# Antibody Fv design against SWC7

The target was SWR1-complex protein 7 (SWC7) from Kluyveromyces lactis.

Target sequence: MSTQNDSIALLLLQITLYHQQELAHADSSLSLDELLVEPIVDNTVVEKFTSHSMVQIYAPELAPLNIRSIKGLISDLFTNTNIQEPKNLITLANHYYSERLNYLQEEKIPELIQQMKDEYRKLAE

Starting Fv, numbered sequentially along each chain: VH: EVQLVESGGGLVQPGGSLRLSCAASGFTFSSYNMNWVRQAPGKGLEWVSYISSDSDYIYYADSVKGRFTISRDNAKNSLSLQMNSLRDEDTAVYYCARESTSVTGWLHEYYGMDVWGQGTTVTVSS VL: DIQMTQSPSSVSASVGDRVTITCRASQGIRSWLAWYQQKPGKAPKFLIYKASSLQSGVPSRFSGSGSGTDFTLTISSLQPEDFATYYCQQAYRWPYTFGGGTKVEIK

Modelled complex:
Amino acid sequence: MSTQNDSIALLLLQITLYHQQELAHADSSLSLDELLVEPIVDNTVVEKFTSHSMVQIYAPELAPLNIRSIKGLISDLFTNTNIQEPKNLITLANHYYSERLNYLQEEKIPELIQQMKDEYRKLAE
Amino acid sequence: EVQLVESGGGLVQPGGSLRLSCAASGFTFSSYNMNWVRQAPGKGLEWVSYISSDSDYIYYADSVKGRFTISRDNAKNSLSLQMNSLRDEDTAVYYCARESTSVTGWLHEYYGMDVWGQGTTVTVSS
Amino acid sequence: DIQMTQSPSSVSASVGDRVTITCRASQGIRSWLAWYQQKPGKAPKFLIYKASSLQSGVPSRFSGSGSGTDFTLTISSLQPEDFATYYCQQAYRWPYTFGGGTKVEIK
Repeated sequence: MSTQNDSIALLLLQITLYHQQELAHADSSLSLDELLVEPIVDNTVVEKFTSHSMVQIYAPELAPLNIRSIKGLISDLFTNTNIQEPKNLITLANHYYSERLNYLQEEKIPELIQQMKDEYRKLAE
Repeated sequence: EVQLVESGGGLVQPGGSLRLSCAASGFTFSSYNMNWVRQAPGKGLEWVSYISSDSDYIYYADSVKGRFTISRDNAKNSLSLQMNSLRDEDTAVYYCARESTSVTGWLHEYYGMDVWGQGTTVTVSS
Repeated sequence: DIQMTQSPSSVSASVGDRVTITCRASQGIRSWLAWYQQKPGKAPKFLIYKASSLQSGVPSRFSGSGSGTDFTLTISSLQPEDFATYYCQQAYRWPYTFGGGTKVEIK
């Protein structure tokens, strides 16, 4: 899938993860270790994600999604992301961060360098 | 220099209201979580309220829940505490304090309050 | 709520003395403990975070130790400017709670 999807996935995971920390910090009956595996997704997560500028600009089709659909996206990240580590919000976030770094190093930066070389070559003509 | 300056304290009758303000300067206010902490005359410190940098997480001490409302305006670099239904036991110096945090991996760590204002005095007396 | 019990409530000491202040949490807080110094009429000053890490600008004669429930602040050689009240505070869960304070006085 495109690198925009990796960045959007990482955003959703970061918002969801921070929310779990705040919930566990505020409520002694909640275990952060458990929430990292089975996160609580409520309207705070939904609003922070759908109103975020990255979503508005790069994935506007996600902006009108409701809580059921956002829960579905998070469930899909747990189900469909292929990693060797035990799956939780942290290991999933590490995965999408690494995928974004690899894209920048292997594809985007070389592409931009080649575009600059082509432009200089045209000017020399 | 990093600075927090409280204002809005004063003398008020029980059942009255006051609004405290805290002006922040010298740092990116919108990046920091904020607290109100109070200290009654001759007593120790009591945490009052917390608000996250984006206002999405707000917590209150049980003693003030339903009576006090914390808010912030990141465009104006200001923190506020609306205090309603004031009681004699609310008499204190009120400090605005900046949260110190760090991120390790993807997890936030809360260190305490690294910058404090000078305080503003609220006196509730009949 | 997590109760923080400080002891002693006061200590009389001379310049050059080693001063030890203890703080005990009613339940485990890992290392999420801060220490503050407060002089009369002034706001608290942040001294130590994460139980043992010294805030920038704090003299090296201050040190903190402990984890779990039992914590200690030590001033290795008391100076005239160290006469103040000291508070511990847990940053582990809401609501944040402070110890009752320890007043360090001139003997």

All structures and binding outcomes here were predicted by computation, not measured.

## Mutant 1

The substitutions were Y to W at heavy-chain position 57 and W to Y at light-chain position 94. In simulations, this mutant was predicted to bind about as favorably as its parent, the starting design. In CDR-H2, W57 lost the hydrogen bond to target H19 and traded packing on Y18 for L23. In CDR-L3, Y94 added hydrogen bonds to target E22 and H25. Losses and gains may have cancelled, and neither substitution was kept.

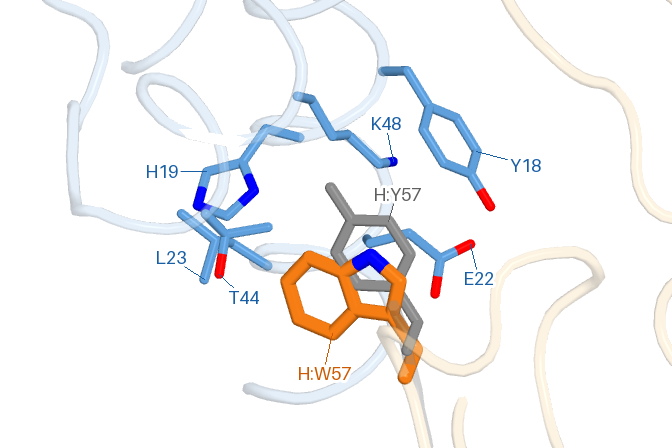
Heavy-chain Y to W at position 57 near target Y18, H19, E22 and L23, with the old side chain gray, the new one orange and target residues blue. Each close-up shows one of several predicted models, with close polar atoms joined by dashes; the text follows the consensus of the predictions, so the two can differ.

## Mutant 2

Y to F at heavy-chain position 57 came with Y to S at light-chain position 92. Per the model, the pair probably impaired recognition severely, and it was dropped. Phenylalanine lacks the hydroxyl that likely bonded to target H19, while light-chain Y92 had only grazed target H25. The complex could not be modelled reliably, leaving the cause open.

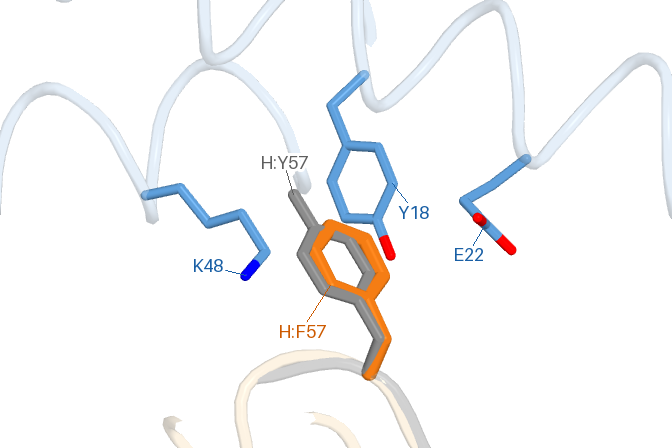
Heavy-chain Y to F at position 57, with the parent overlaid on the new pose near target Y18, E22 and K48.

## Mutant 3

The binder bearing light-chain K to A at position 50 and W to Y at position 94 slightly outperformed the parent in predicted binding, and replaced it. Position 50, in CDR-L2, made no stable target contact either way. Y94 preserved packing on target H25 and A26, adding a hydrogen bond to E22 and a backbone one to H25. Light-chain W32 also settled against target H25. A hydroxyl suits a carboxylate partner, but neither substitution was isolated.

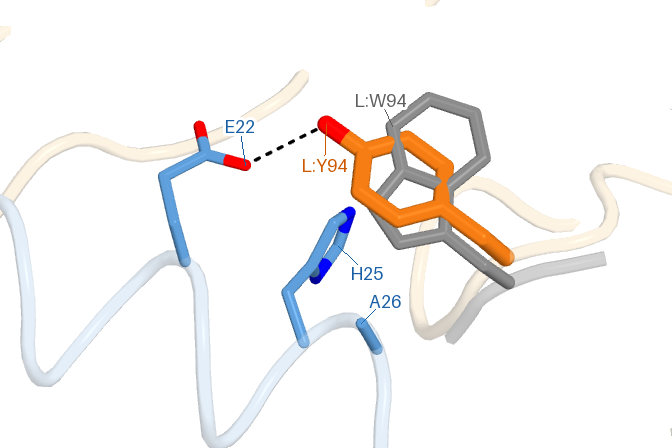
Light-chain W to Y at position 94, with target E22, H25 and A26.

## Mutant 4

This mutant combined heavy-chain D to Q at position 54 and D to E at position 56 with light-chain Y to H at position 92. Predicted binding moved sharply downward, and the parent stayed. Both CDR-H2 aspartates had formed salt bridges with target K48, and light-chain Y92 a backbone hydrogen bond to target H25. Removing one charge and shifting the other may have upset the K48 pairing, though no dependable pose emerged to show it.

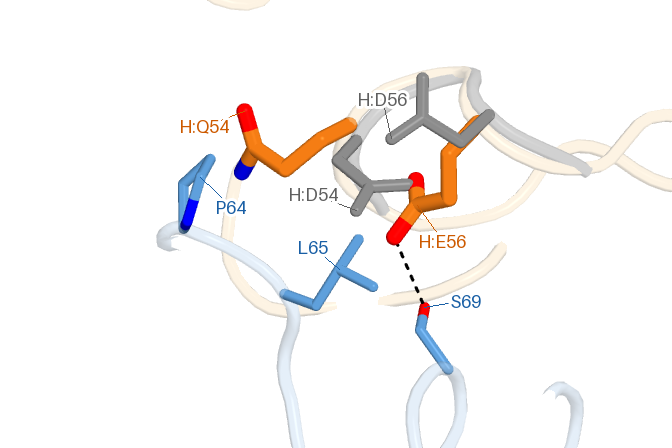
Heavy-chain D to Q at position 54 and D to E at position 56, with the parent overlaid on the new pose near target P64, L65 and S69.

## Mutant 5

Heavy-chain Y to H at position 57 accompanied light-chain R to L at position 93 and Y to G at position 94. The set was expected to weaken the complex greatly and was discarded. The original residues had hydrogen-bonded to target H19, A24 and E22, respectively, and all supplied packing. Losing those side chains plausibly removed too much support, but the new binding geometry was uncertain.

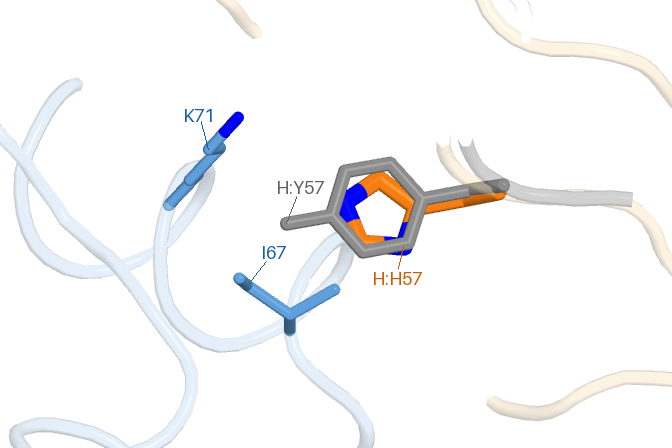
Heavy-chain Y to H at position 57, with the parent overlaid on the new pose near target I67 and K71.

## Mutant 6

Heavy-chain H to Q at position 108 joined light-chain A to K at position 50, a reversion, and Y to N at position 92. In simulations, this mutant was predicted to bind more favorably, and it became the parent. In CDR-H3, Q108 kept the backbone hydrogen bond to target Q21 but lost packing on Y18 and Q21. Light-chain N92 kept the backbone bond to target H25, K50 made no lasting contact, and W32 and R93 lost interactions. These contacts did not explain the gain.

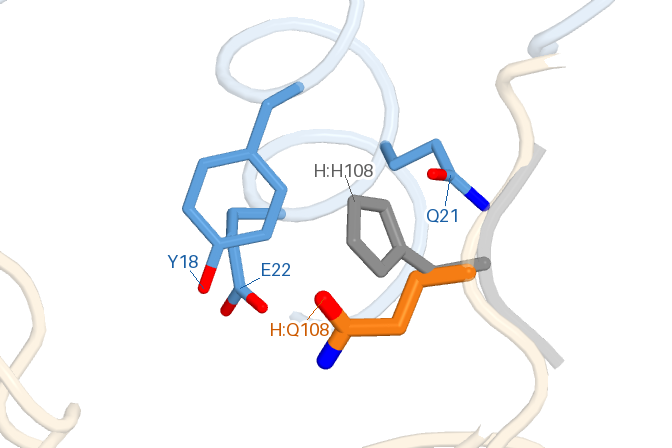
Heavy-chain H to Q at position 108, with target Y18, Q21 and E22.

## Mutant 7

Per the model, Y to G at heavy-chain position 110 probably impaired recognition, so it was not kept. This CDR-H3 tyrosine had hydrogen-bonded to target E22 and rested against H25, whereas glycine did neither. Heavy-chain Y50 and Y59 picked up bonds to target E22, but light-chain contacts with target H25 fell away, suggesting that the ring also supported its neighbors.

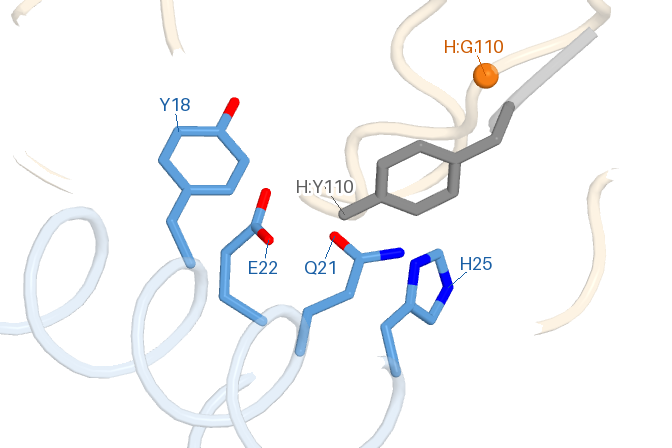
Heavy-chain Y to G at position 110, with target Y18, Q21, E22 and H25.

## Mutant 8

The binder bearing Y to W at heavy-chain position 110 was predicted to perform much like the parent, which was retained. Tryptophan packed against target Q21, E22 and H25, while heavy-chain Y50 took over hydrogen bonding to E22. Aromatic bulk therefore seemed more important here than the hydroxyl.

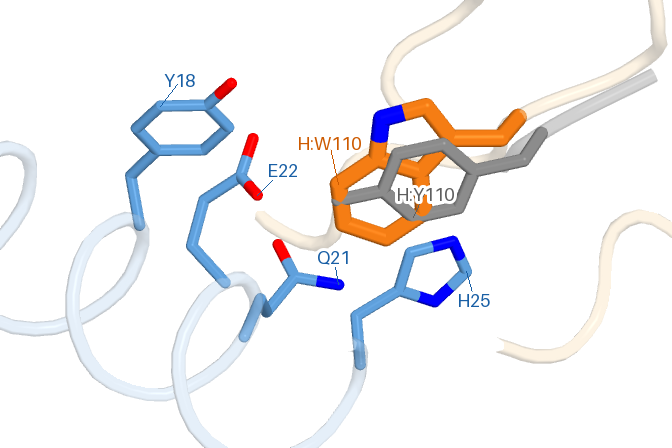
Heavy-chain Y to W at position 110, with target Y18, Q21, E22 and H25.

## Mutant 9

The heavy-chain substitutions were N to W at position 33 and Q to D at position 108. The computed direction of binding was steeply downward, and both were dropped. N33, in CDR-H1, had only brushed target Y18, and Q108 had made a backbone bond to target Q21. Crowding by tryptophan or repulsion between aspartate and target E22 was conceivable, but the pose was too uncertain to tell.

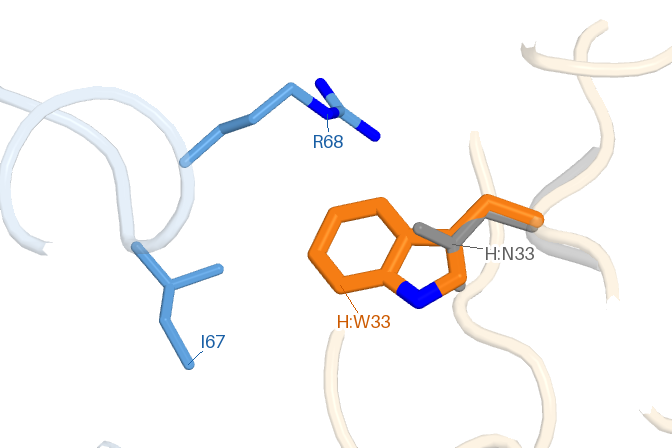
Heavy-chain N to W at position 33, with the parent overlaid on the new pose near target I67 and R68.

## Mutant 10

Heavy-chain E to D at position 99 and Y to W at position 110 were together expected to strengthen the complex slightly, and were carried forward. Neither acid at CDR-H3 position 99 steadily touched the target. W110 gave up the hydrogen bond to target E22 and lay against Q21 and H25. Since tryptophan alone had been neutral, the shorter acid may have helped indirectly, perhaps through loop shape.

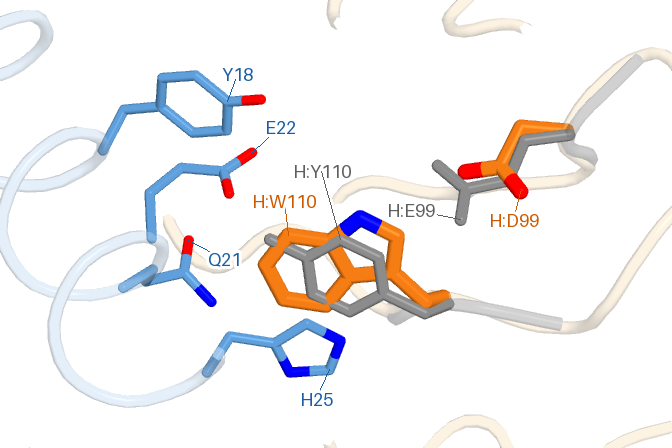
Heavy-chain E to D at position 99 and Y to W at position 110, with target Y18, Q21, E22 and H25.

## Mutant 11

The heavy-chain substitutions were S to D at position 31, S to N at position 52 and S to T at position 53. The light-chain ones were A to S at position 91 and N to H at position 92. In simulations, the mutant was predicted to bind slightly more favorably, and it became the parent.

Light-chain S91 turned a marginal contact with target H25 into a backbone hydrogen bond, and H92 preserved the one already there. Heavy-chain positions 31 and 53 still lacked steady contacts, 52 still skimmed target Y18, and Y59 gained a bond to target E22. The added bonds may have helped, but no single substitution could be credited.

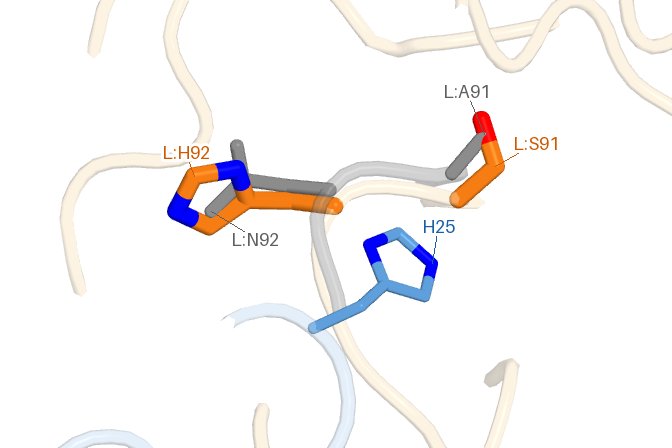
Light-chain A to S at position 91 and N to H at position 92, with target H25.

## Mutant 12

Per the model, R to H at light-chain position 93 probably left recognition intact, and the parent stayed. Histidine preserved the hydrogen bond to the target A24 backbone and the packing on S28, while also touching H25. Arginine's length and full charge thus appeared dispensable.

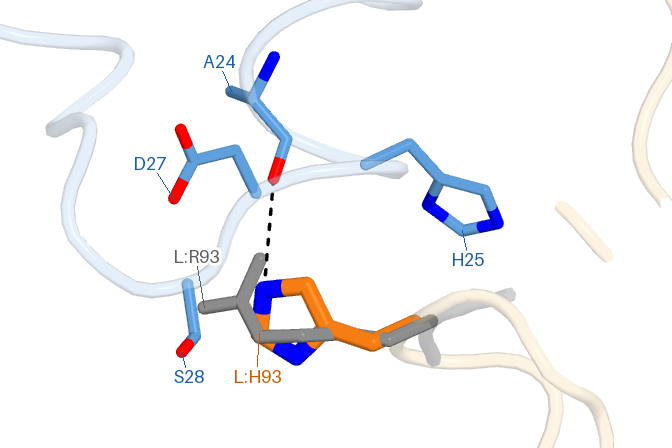
Light-chain R to H at position 93, with target A24, H25, D27 and S28.

## Mutant 13

The binder bearing heavy-chain D to Y at position 56 and Q to M at position 108 outperformed the parent in predicted binding, and replaced it. Y56 exchanged a salt bridge with target K48 for broader packing across T44, E47 and K48, while heavy-chain D54 still paired with that lysine. M108 kept the backbone bond to target Q21 and extended its packing from Y18 to Q21 and E22. Either may have helped by covering the nonpolar portions of these polar residues.

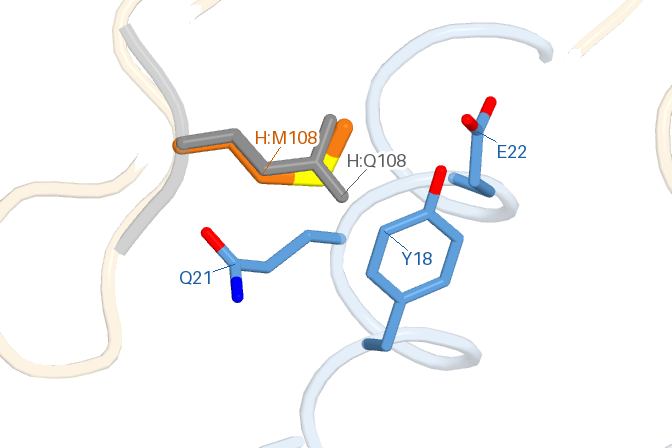
Heavy-chain Q to M at position 108, with target Y18, Q21 and E22.

## Mutant 14

The heavy-chain substitutions were L to S at position 107, M to L at position 108 and W to Q at position 110. Predicted binding went far downward, and none was kept. S107 lost the packing on target I90, and Q110 replaced packing on target H25 with a hydrogen bond, while L108 preserved methionine's contacts. Heavy-chain W106 also lost its bond to target N94, as did light-chain H92 and Y96 to target H25. Reduced hydrophobic bulk in CDR-H3 was a plausible cause.

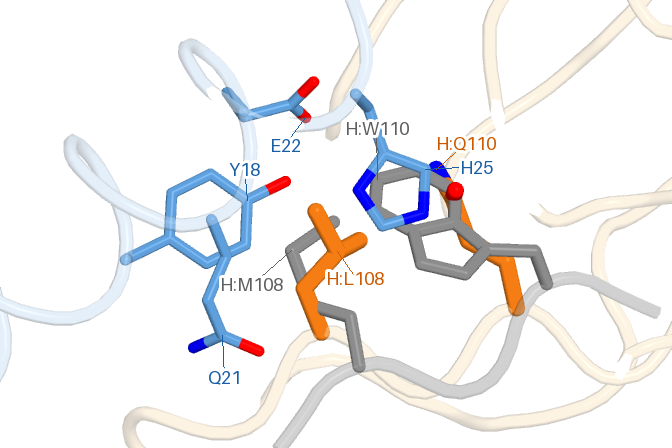
Heavy-chain M to L at position 108 and W to Q at position 110, with target Y18, Q21, E22 and H25.

## Mutant 15

Y to S at light-chain position 94 was expected to weaken the complex and was not adopted. Serine kept the backbone bond with target H25 but lost the bond to E22 and the packing on H25 and A26. A hydroxyl apparently was not enough without the ring's reach and surface.

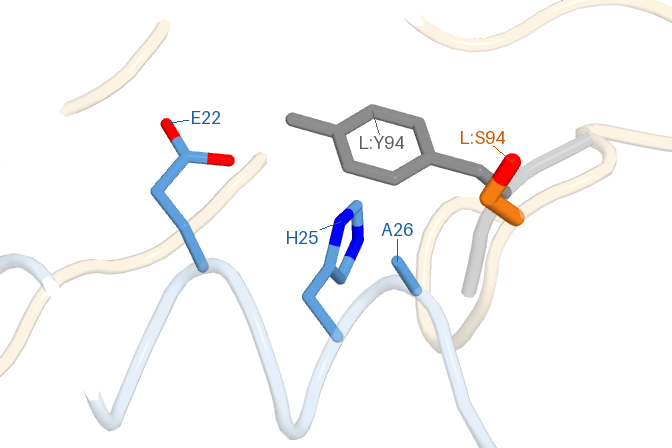
Light-chain Y to S at position 94, with target E22, H25 and A26.

## Resulting design

Mutant 13 was the best overall, with far better predicted binding than the start. It carried new heavy-chain residues D31, N52, T53, Y56, D99, M108 and W110, and light-chain S91, H92 and Y94.

Final sequence: VH: EVQLVESGGGLVQPGGSLRLSCAASGFTFSDYNMNWVRQAPGKGLEWVSYINTDSYYIYYADSVKGRFTISRDNAKNSLSLQMNSLRDEDTAVYYCARDSTSVTGWLMEWYGMDVWGQGTTVTVSS VL: DIQMTQSPSSVSASVGDRVTITCRASQGIRSWLAWYQQKPGKAPKFLIYKASSLQSGVPSRFSGSGSGTDFTLTISSLQPEDFATYYCQQSHRYPYTFGGGTKVEIK

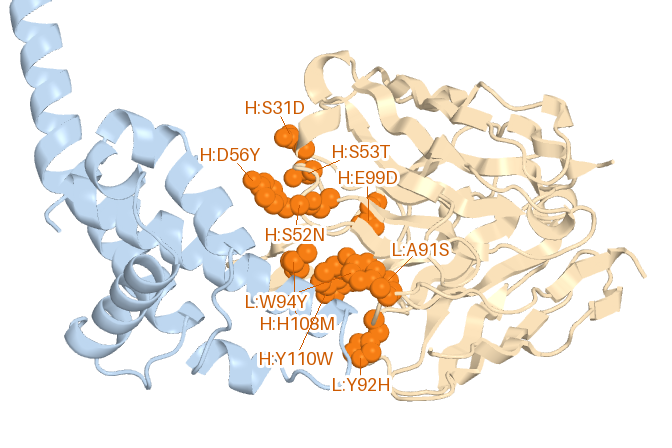
The final complex, with the target pale blue, the binder pale orange and side chains differing from the start as orange spheres.

## What the predictions favored

The predictions favored a bulky, hydrophobic CDR-H3. Heavy-chain W106, never substituted, lay against target L10, Q14, L17, A93 and Y97. Alongside it, L107 covered target I90, M108 spanned target Y18, Q21 and E22, and an aromatic residue at 110 met target H25. In CDR-H2, the preferred combination was D54 paired with target K48, Y56 packing beside it, and an aromatic Y57 hydrogen-bonded to target H19.

On the light-chain side, the models favored backbone bonds from positions 91 and 92 to target H25, R or H at 93, and a tyrosine at 94 reaching target E22.

The clearest things to avoid were small residues at heavy-chain 110 and light-chain 94. Combinations that made CDR-H3 more polar, altered both CDR-H2 aspartates, or put F or H at heavy-chain 57 also fared poorly in the predictions, though their individual substitutions were not isolated.